Mutating a nanobody against a plasmid maintenance killer protein

The target was the plasmid maintenance system killer protein from endosymbiont GvMRE of Glomus versiforme, possibly a single domain of it: MTAKKLFKDKDTEKVWNRIFVKKWSPSLQKKAWEEMTTLFAFAANLNQLKTIFGTDLEKLKGRRQGQHSIRVNDQFRLCFIWETGKVYQVELVDYHKERK

The starting binder was a nanobody (VHH) of 125 residues: QVQLVETGGGLVQTGGSLRLSCKASGRTDDIVLSGWFRQAPGKERDFVAKINVSSGSTTYADSVKGRFTISRDNASNMVYLLMNNLKPEDTAVYYCAAVLPNPRSPRPGNLQAYWGQGTQVTVSS

Modelled complex:
Amino acid sequence: MTAKKLFKDKDTEKVWNRIFVKKWSPSLQKKAWEEMTTLFAFAANLNQLKTIFGTDLEKLKGRRQGQHSIRVNDQFRLCFIWETGKVYQVELVDYHKERK
Amino acid sequence: QVQLVETGGGLVQTGGSLRLSCKASGRTDDIVLSGWFRQAPGKERDFVAKINVSSGSTTYADSVKGRFTISRDNASNMVYLLMNNLKPEDTAVYYCAAVLPNPRSPRPGNLQAYWGQGTQVTVSS
């Protein structure tokens, strides 16, 4: 099968692997890495994710229907697909550009 | 892999304090995240607090902020939850969690959460 990939893009994968991505600040990358660690650790149970992230976790609508996001800061979110305890297509997204 | 044992639960009056302890054994050097969760009767297990081992960053559920403190002693592989100003709604079984790599995990990062058996905290009026 064309396997569902964990990461949507190479830059997000670099952040997970602690490889610096020049277009993003160091603090953003550290925070995104920490949020991905939590997401992957507790991905099996969506209700646990909801209790951990609270209002920072959101089910998305519109063009991203079927996805969730976790707020990383005022500007960036981690977007991903959650299906039956599995996480796919993780992407660090500048949500101000998406919303505008 | 890792075993977690919670202690320190008990009965306490409203306004009181308790300190929960969680001792980890096994692959303790690989732990990347530790946390506390709780489960009241008839409810799902709720998040209480977590600590990222490498950064020391802490996160708390809104219902416990300012009252509870998570800490970790790496030398003893102990994680603590200091609970002050306890309320009846804090009554629950409290579970320690530890997260570390598991090579058999199908997920990138290969992270696995491990859980203790729980310790009862009962806060009386």

The site was mostly helical. The nanobody's CDR1 residue L33 lay against the target's T38 and F42, while in CDR2, K50 met T38 and S55 hydrogen-bonded to E34. In CDR3, V99, P108 and L111 together covered the target's L6, W16, T37, A41 and F42. Framework residues F37, F47 and W115 rested on its F42, T51 and I52, and E44 hydrogen-bonded to its N47. Numbering is sequential along each chain and follows no antibody scheme.

Every structure and outcome here was predicted, and none was measured. Each variant was built from, and compared with, the best design up to that point, called the reference. Mutated positions always belong to the binder.

1. Mutating K to W at position 50 and S to Y at position 55, both in CDR2, gave a variant that greatly underperformed the starting design in silico. W50 met the target's F42 instead of T38, and Y55 lay along K30, W33 and E34 without serine's hydrogen bond. Binder S57 picked up a bond to E34, but L33, F37 and V99 each lost a hydrophobic contact. The new rings may have crowded their neighbours, though neither could be blamed alone.

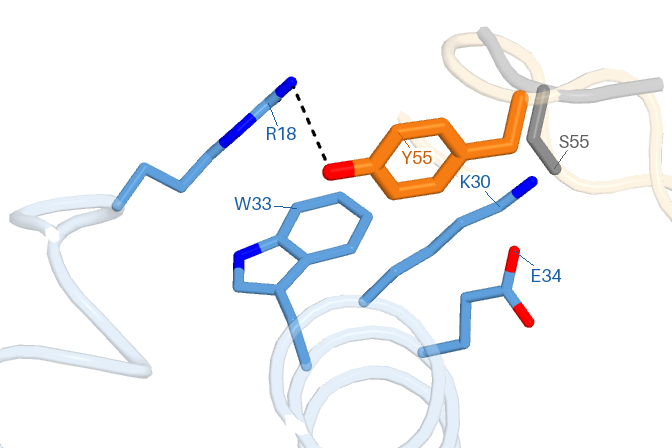
S to Y at position 55 near target R18, K30, W33 and E34, with the old side chain gray, the new one orange and the target's residues blue. Each close-up shows one of several predicted models, with close polar atoms joined by dashes; the text goes by what most predictions agree on, which may be fewer bonds.

2. With D to S at position 30, in CDR1, the variant outperformed the reference in silico. Neither side chain touched the target consistently, so the contacts did not explain the gain. S30 was carried forward.

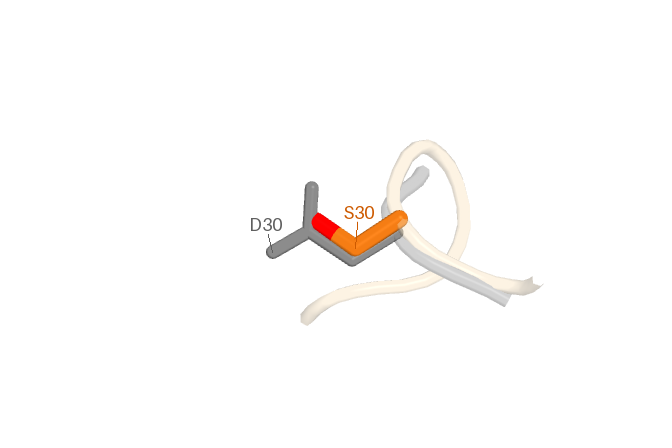
D to S at position 30, with no target residue close enough to be drawn.

3. N to K at position 52 (CDR2) came with P to T at position 108 (CDR3), and the pair underperformed heavily in silico. N52 had rested on the target's W33 and P108 on L6, but the variant could not be placed reliably. Losing proline's rigidity might have loosened CDR3, although the lysine could equally have been responsible.

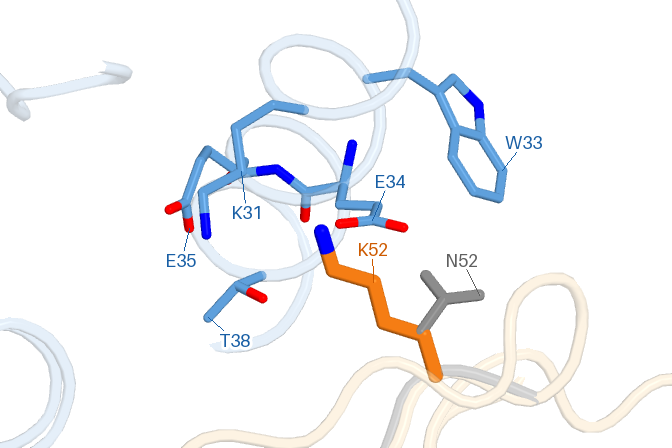
N to K at position 52, laid onto the earlier design's pose, with target K31, W33, E34, E35 and T38.

4. Combining K to L at position 50 with G to W at position 109 (CDR3) left performance in silico about level. L50 gave up lysine's hydrogen bond to the target's T38, kept I52 and reached F42. W109 leaned on L6 and F40, where glycine had only grazed L6 and W16. Binder F37 and V99 lost contacts while V32, L33 and S54 gained some, so gains and losses may have cancelled. Neither mutation was kept.

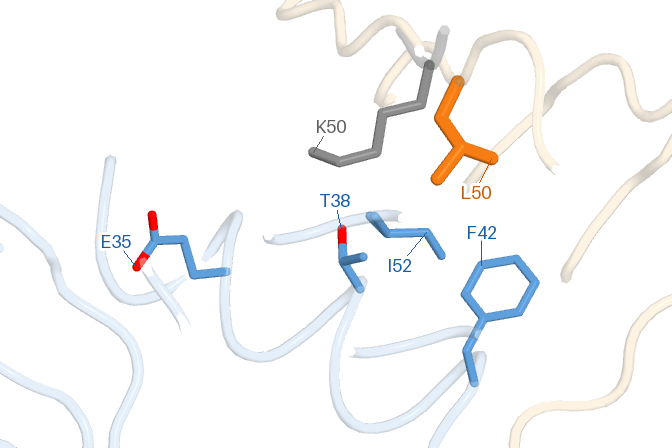
K to L at position 50, with target E35, T38, F42 and I52.

5. S to Y at position 55, paired with V to Y at position 99 (CDR3), roughly matched the reference in silico. Y55 traded the hydrogen bond to the target's E34 for contact with K30 and E34, and Y99 held A41 but lost F42. The binder shifted, gaining CDR1 contacts while F37, K50 and W115 lost some of theirs. The reference stood, but Y55 was evidently tolerable in this combination, which cast suspicion on W50 in variant 1.

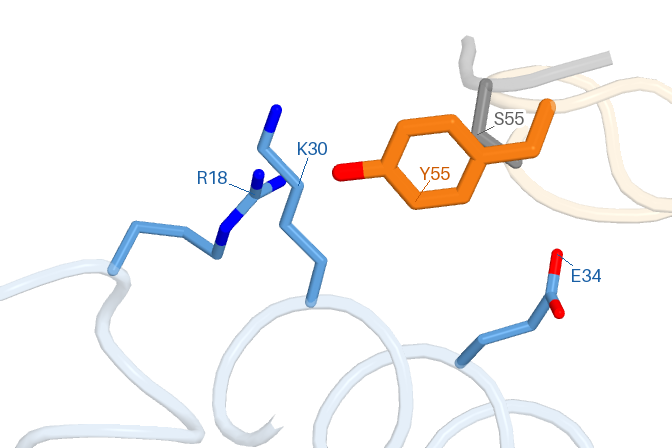
S to Y at position 55, with target R18, K30 and E34.

6. A variant carrying P to F at position 108 and L to T at position 111, both in CDR3, underperformed in silico by a wide margin. F108 extended from the target's L6 to W16 and F40, but T111 no longer held T37 or A41. The binder moved, and new framework hydrogen bonds to the target's N45 and Q48 did not rescue it. Extra aromatic contact may have failed to make up for the missing leucine.

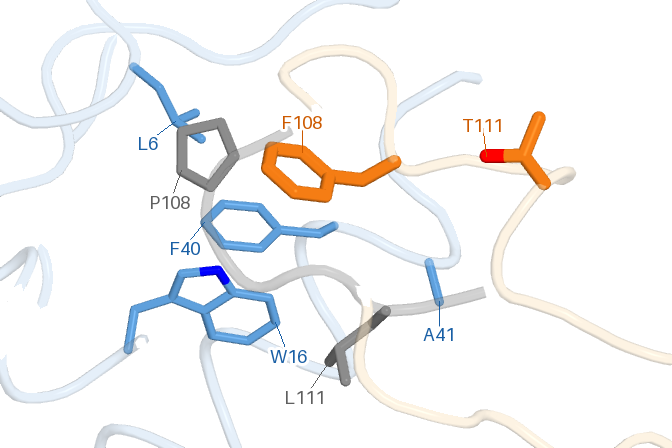
P to F at position 108 and L to T at position 111, the old binder laid onto the new pose, with target L6, W16, F40 and A41.

7. V to W at position 32 (CDR1) and K to R at position 50 together underperformed sharply in silico. V32 had just brushed the target's T37, while K50 had hydrogen-bonded to T38 and touched I52. No dependable binding arrangement emerged. Arginine preserved the charge, but both replacements were larger, so crowding was one possible cause.

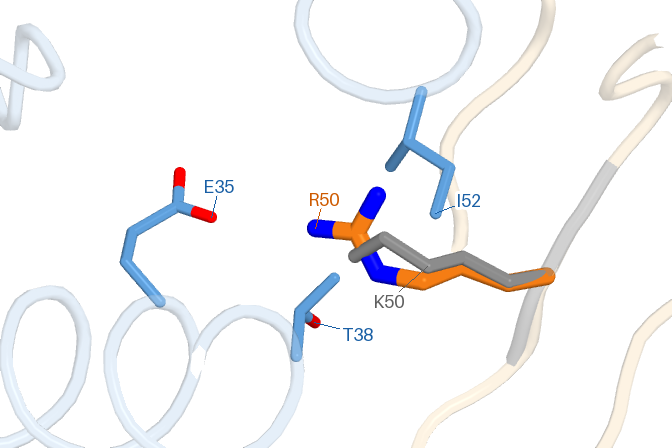
K to R at position 50, laid onto the earlier design's pose, with target E35, T38 and I52.

8. Changing S to Y at position 57 (CDR2) and R to K at position 107 (CDR3) caused marked underperformance in silico. S57 had hydrogen-bonded to the target's E34, whereas Y57 only skimmed K31 and E34, and binder F37 lost I52. Position 107 made no lasting contact in either form. The lost bond was the likelier cause, although it was not tested separately.

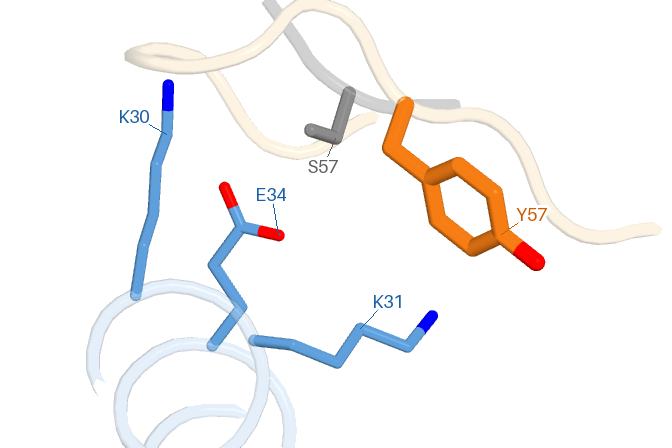
S to Y at position 57, with target K30, K31 and E34.

9. On its own, L to T at position 111 greatly underperformed the reference in silico. Leucine had spanned the target's T37 and A41, while threonine reached only A41, and the binder shifted despite new CDR1 contacts. A shorter, more polar side chain probably filled this patch poorly. This mutation alone could therefore have accounted for the loss in variant 6.

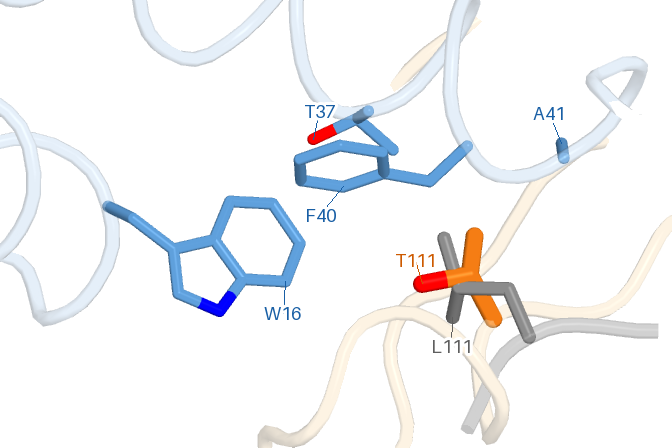
L to T at position 111, with target W16, T37, F40 and A41.

10. L to F at position 33 plus T in place of K at position 50 underperformed severely in silico. L33 had sat against the target's F42, and K50 against T38 and I52, but the new complex was too uncertain to read. Either a bulkier residue at 33 or a shorter one at 50 could have spoiled the fit.

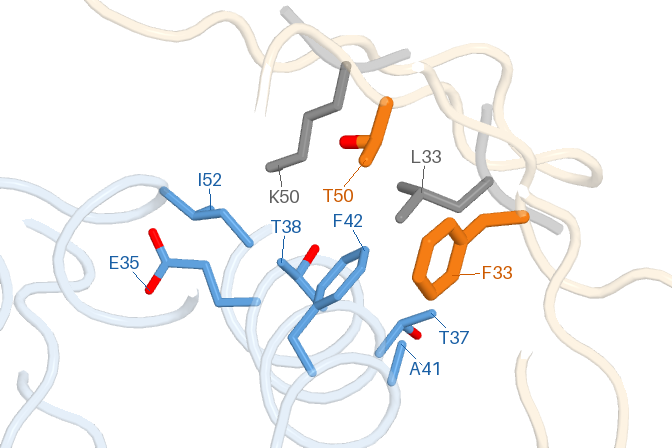
L to F at position 33 and K to T at position 50, with target E35, T37, T38, A41, F42 and I52.

11. S to N at position 55 underperformed in silico. Asparagine kept the hydrogen bond to the target's E34 and added contact with K30, so the contacts offered no clear reason. Preserving the bond was not enough to match serine.

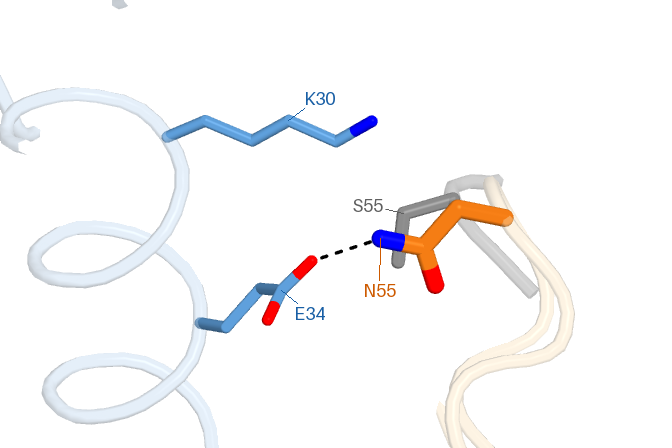
S to N at position 55, with target K30 and E34.

12. The single mutation of L to Y at position 33 led to steep underperformance in silico. Leucine had touched the target's F42, and with tyrosine the binder found no convincing placement. Taken with variant 10, this suggested too little room for an aromatic ring.

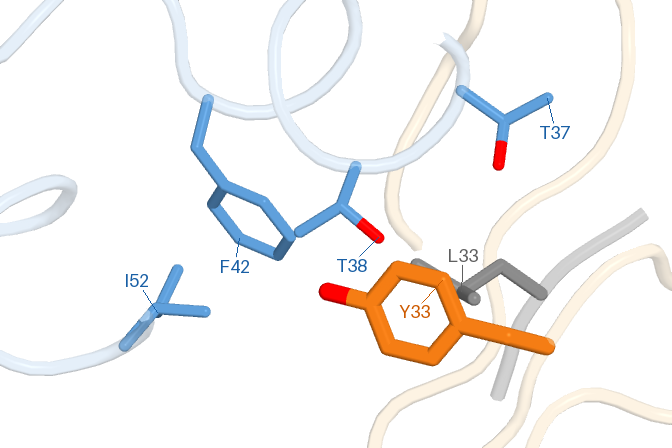
L to Y at position 33, with target T37, T38, F42 and I52.

13. When S became D at position 55, the variant underperformed badly in silico. A hydrogen-bond donor to the target's E34 was replaced by a negative charge close to it. Repulsion between the carboxylates plausibly explained why aspartate fared worse than the similarly sized but neutral asparagine.

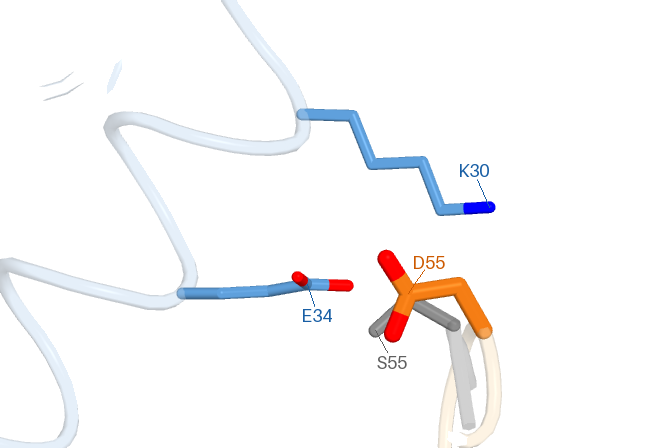
S to D at position 55, the old binder laid onto the new pose, with target K30 and E34.

14. N to E at position 52 performed about on a par with the reference in silico. Contact moved from the target's W33 to E34, again bringing like charges together, while binder V32 picked up W33. Those contacts may have offset the repulsion, or the longer side chain may have accommodated it better than D55 did. The mutation was not retained.

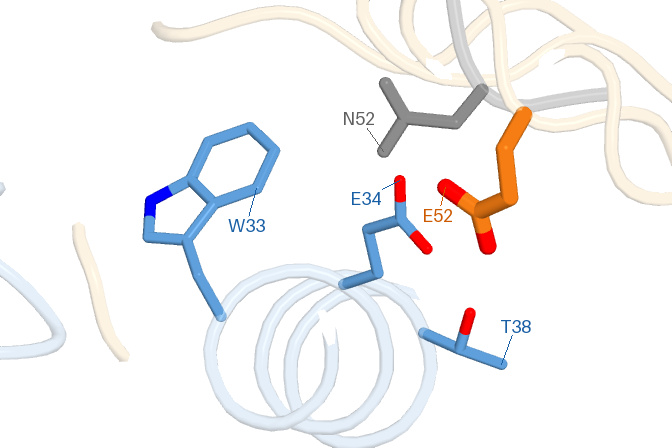
N to E at position 52, with target W33, E34 and T38.

15. Two CDR3 mutations, P to L at position 101 and A to V at position 113, jointly outperformed the reference in silico. L101 reached the target's W16, where proline had made no stable contact. V113 settled against A41, whereas alanine had only grazed A41 and F42. The backbones of binder P106 and R45 gained hydrogen bonds to W16 and Q48 respectively, although F37 lost I52. Better coverage of nonpolar surface probably helped, and both mutations were carried forward, their separate shares unknown.

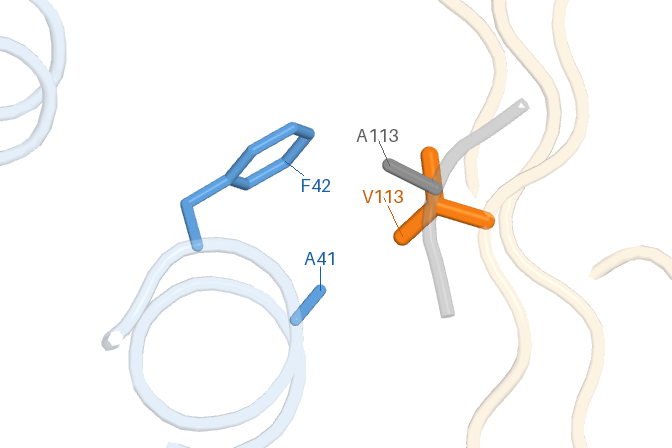
A to V at position 113, with target A41 and F42.

16. L to I at position 33 with P to L at position 108 made little difference in silico. I33 pressed against the target's T37 and T38, where leucine had by now only brushed T38 and F42. L108 kept L6 and F40 but lost proline's contact with W16. Aliphatic replacements seemed tolerable here, but the reference stayed unchanged.

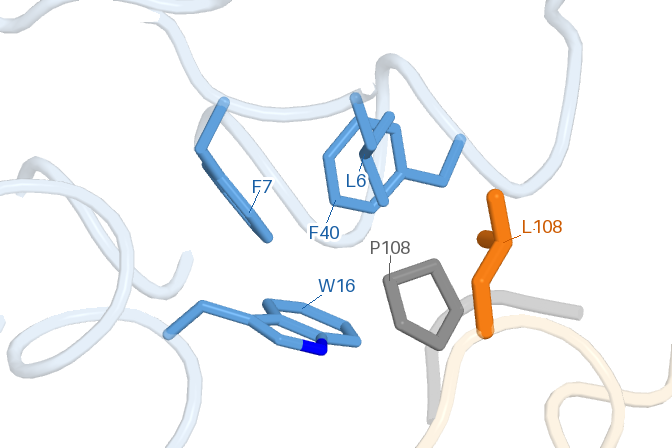
P to L at position 108, with target L6, F7, W16 and F40.

17. N to F at position 52, together with V to L at position 113, outperformed the reference in silico. Asparagine had touched only the target's E34 in this background, while phenylalanine spread across W33, E34 and T37. L113 met F42 instead of A41, and binder F37 regained I52 as R45 lost its bond to Q48. Both larger side chains plausibly buried more nonpolar surface, though neither was tested alone. Both were kept.

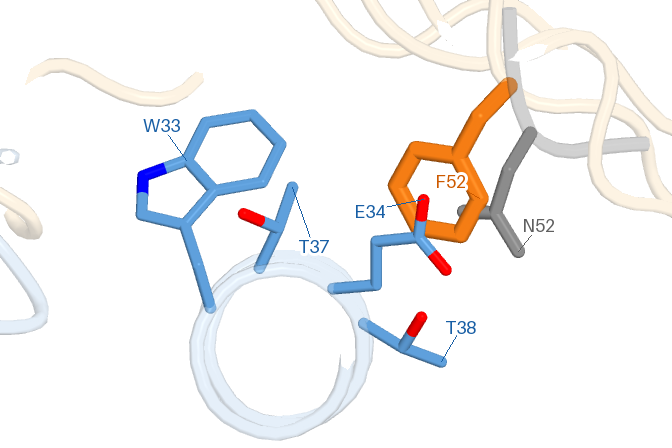
N to F at position 52, with target W33, E34, T37 and T38.

Variant 17 was the best design overall. It carried S30, F52, L101 and L113, had a confidently predicted interface, and far outperformed the starting design in silico: QVQLVETGGGLVQTGGSLRLSCKASGRTDSIVLSGWFRQAPGKERDFVAKIFVSSGSTTYADSVKGRFTISRDNASNMVYLLMNNLKPEDTAVYYCAAVLLNPRSPRPGNLQLYWGQGTQVTVSS

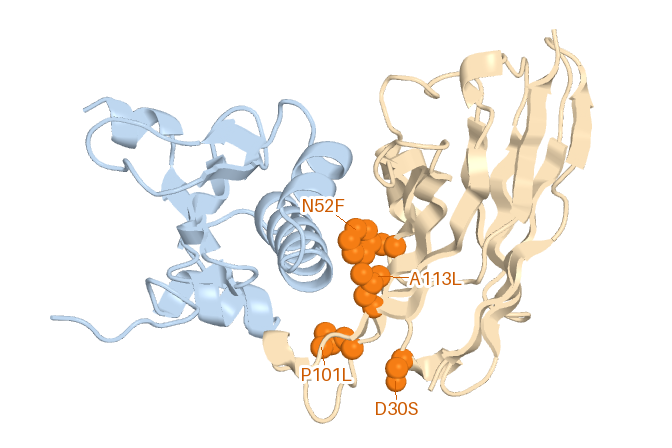
The whole final complex, with the target pale blue, the binder pale orange and the side chains that differ from the start as orange spheres.

The predictions favored broad hydrophobic coverage of this target. Its F42 was met by binder F37, V99, L113 and W115, and its T51 and I52 by F47. The patch of L6, F7, W16 and F40 took the nonpolar CDR3 side chains L101, P108 and L111, along with a backbone hydrogen bond from P106. An aromatic residue at binder position 52 suited the surface around the target's W33 and T37, though the evidence for F52, L101 and L113 came from paired mutations.

At the polar parts of the site, the predictions favored small hydroxyl side chains at binder positions 55 and 57 facing the target's E34, and retained binder E44 beside N47. No variant that replaced K50, next to the target's T38, improved on its reference. Serine was preferred to aspartate at position 30 without any evident contact.

The predictions argued against an aromatic ring at position 33, a short polar residue at 111, and aspartate or, less strongly, asparagine at 55. They favored added bulk only where it seemed to reach uncovered nonpolar surface without displacing existing contacts.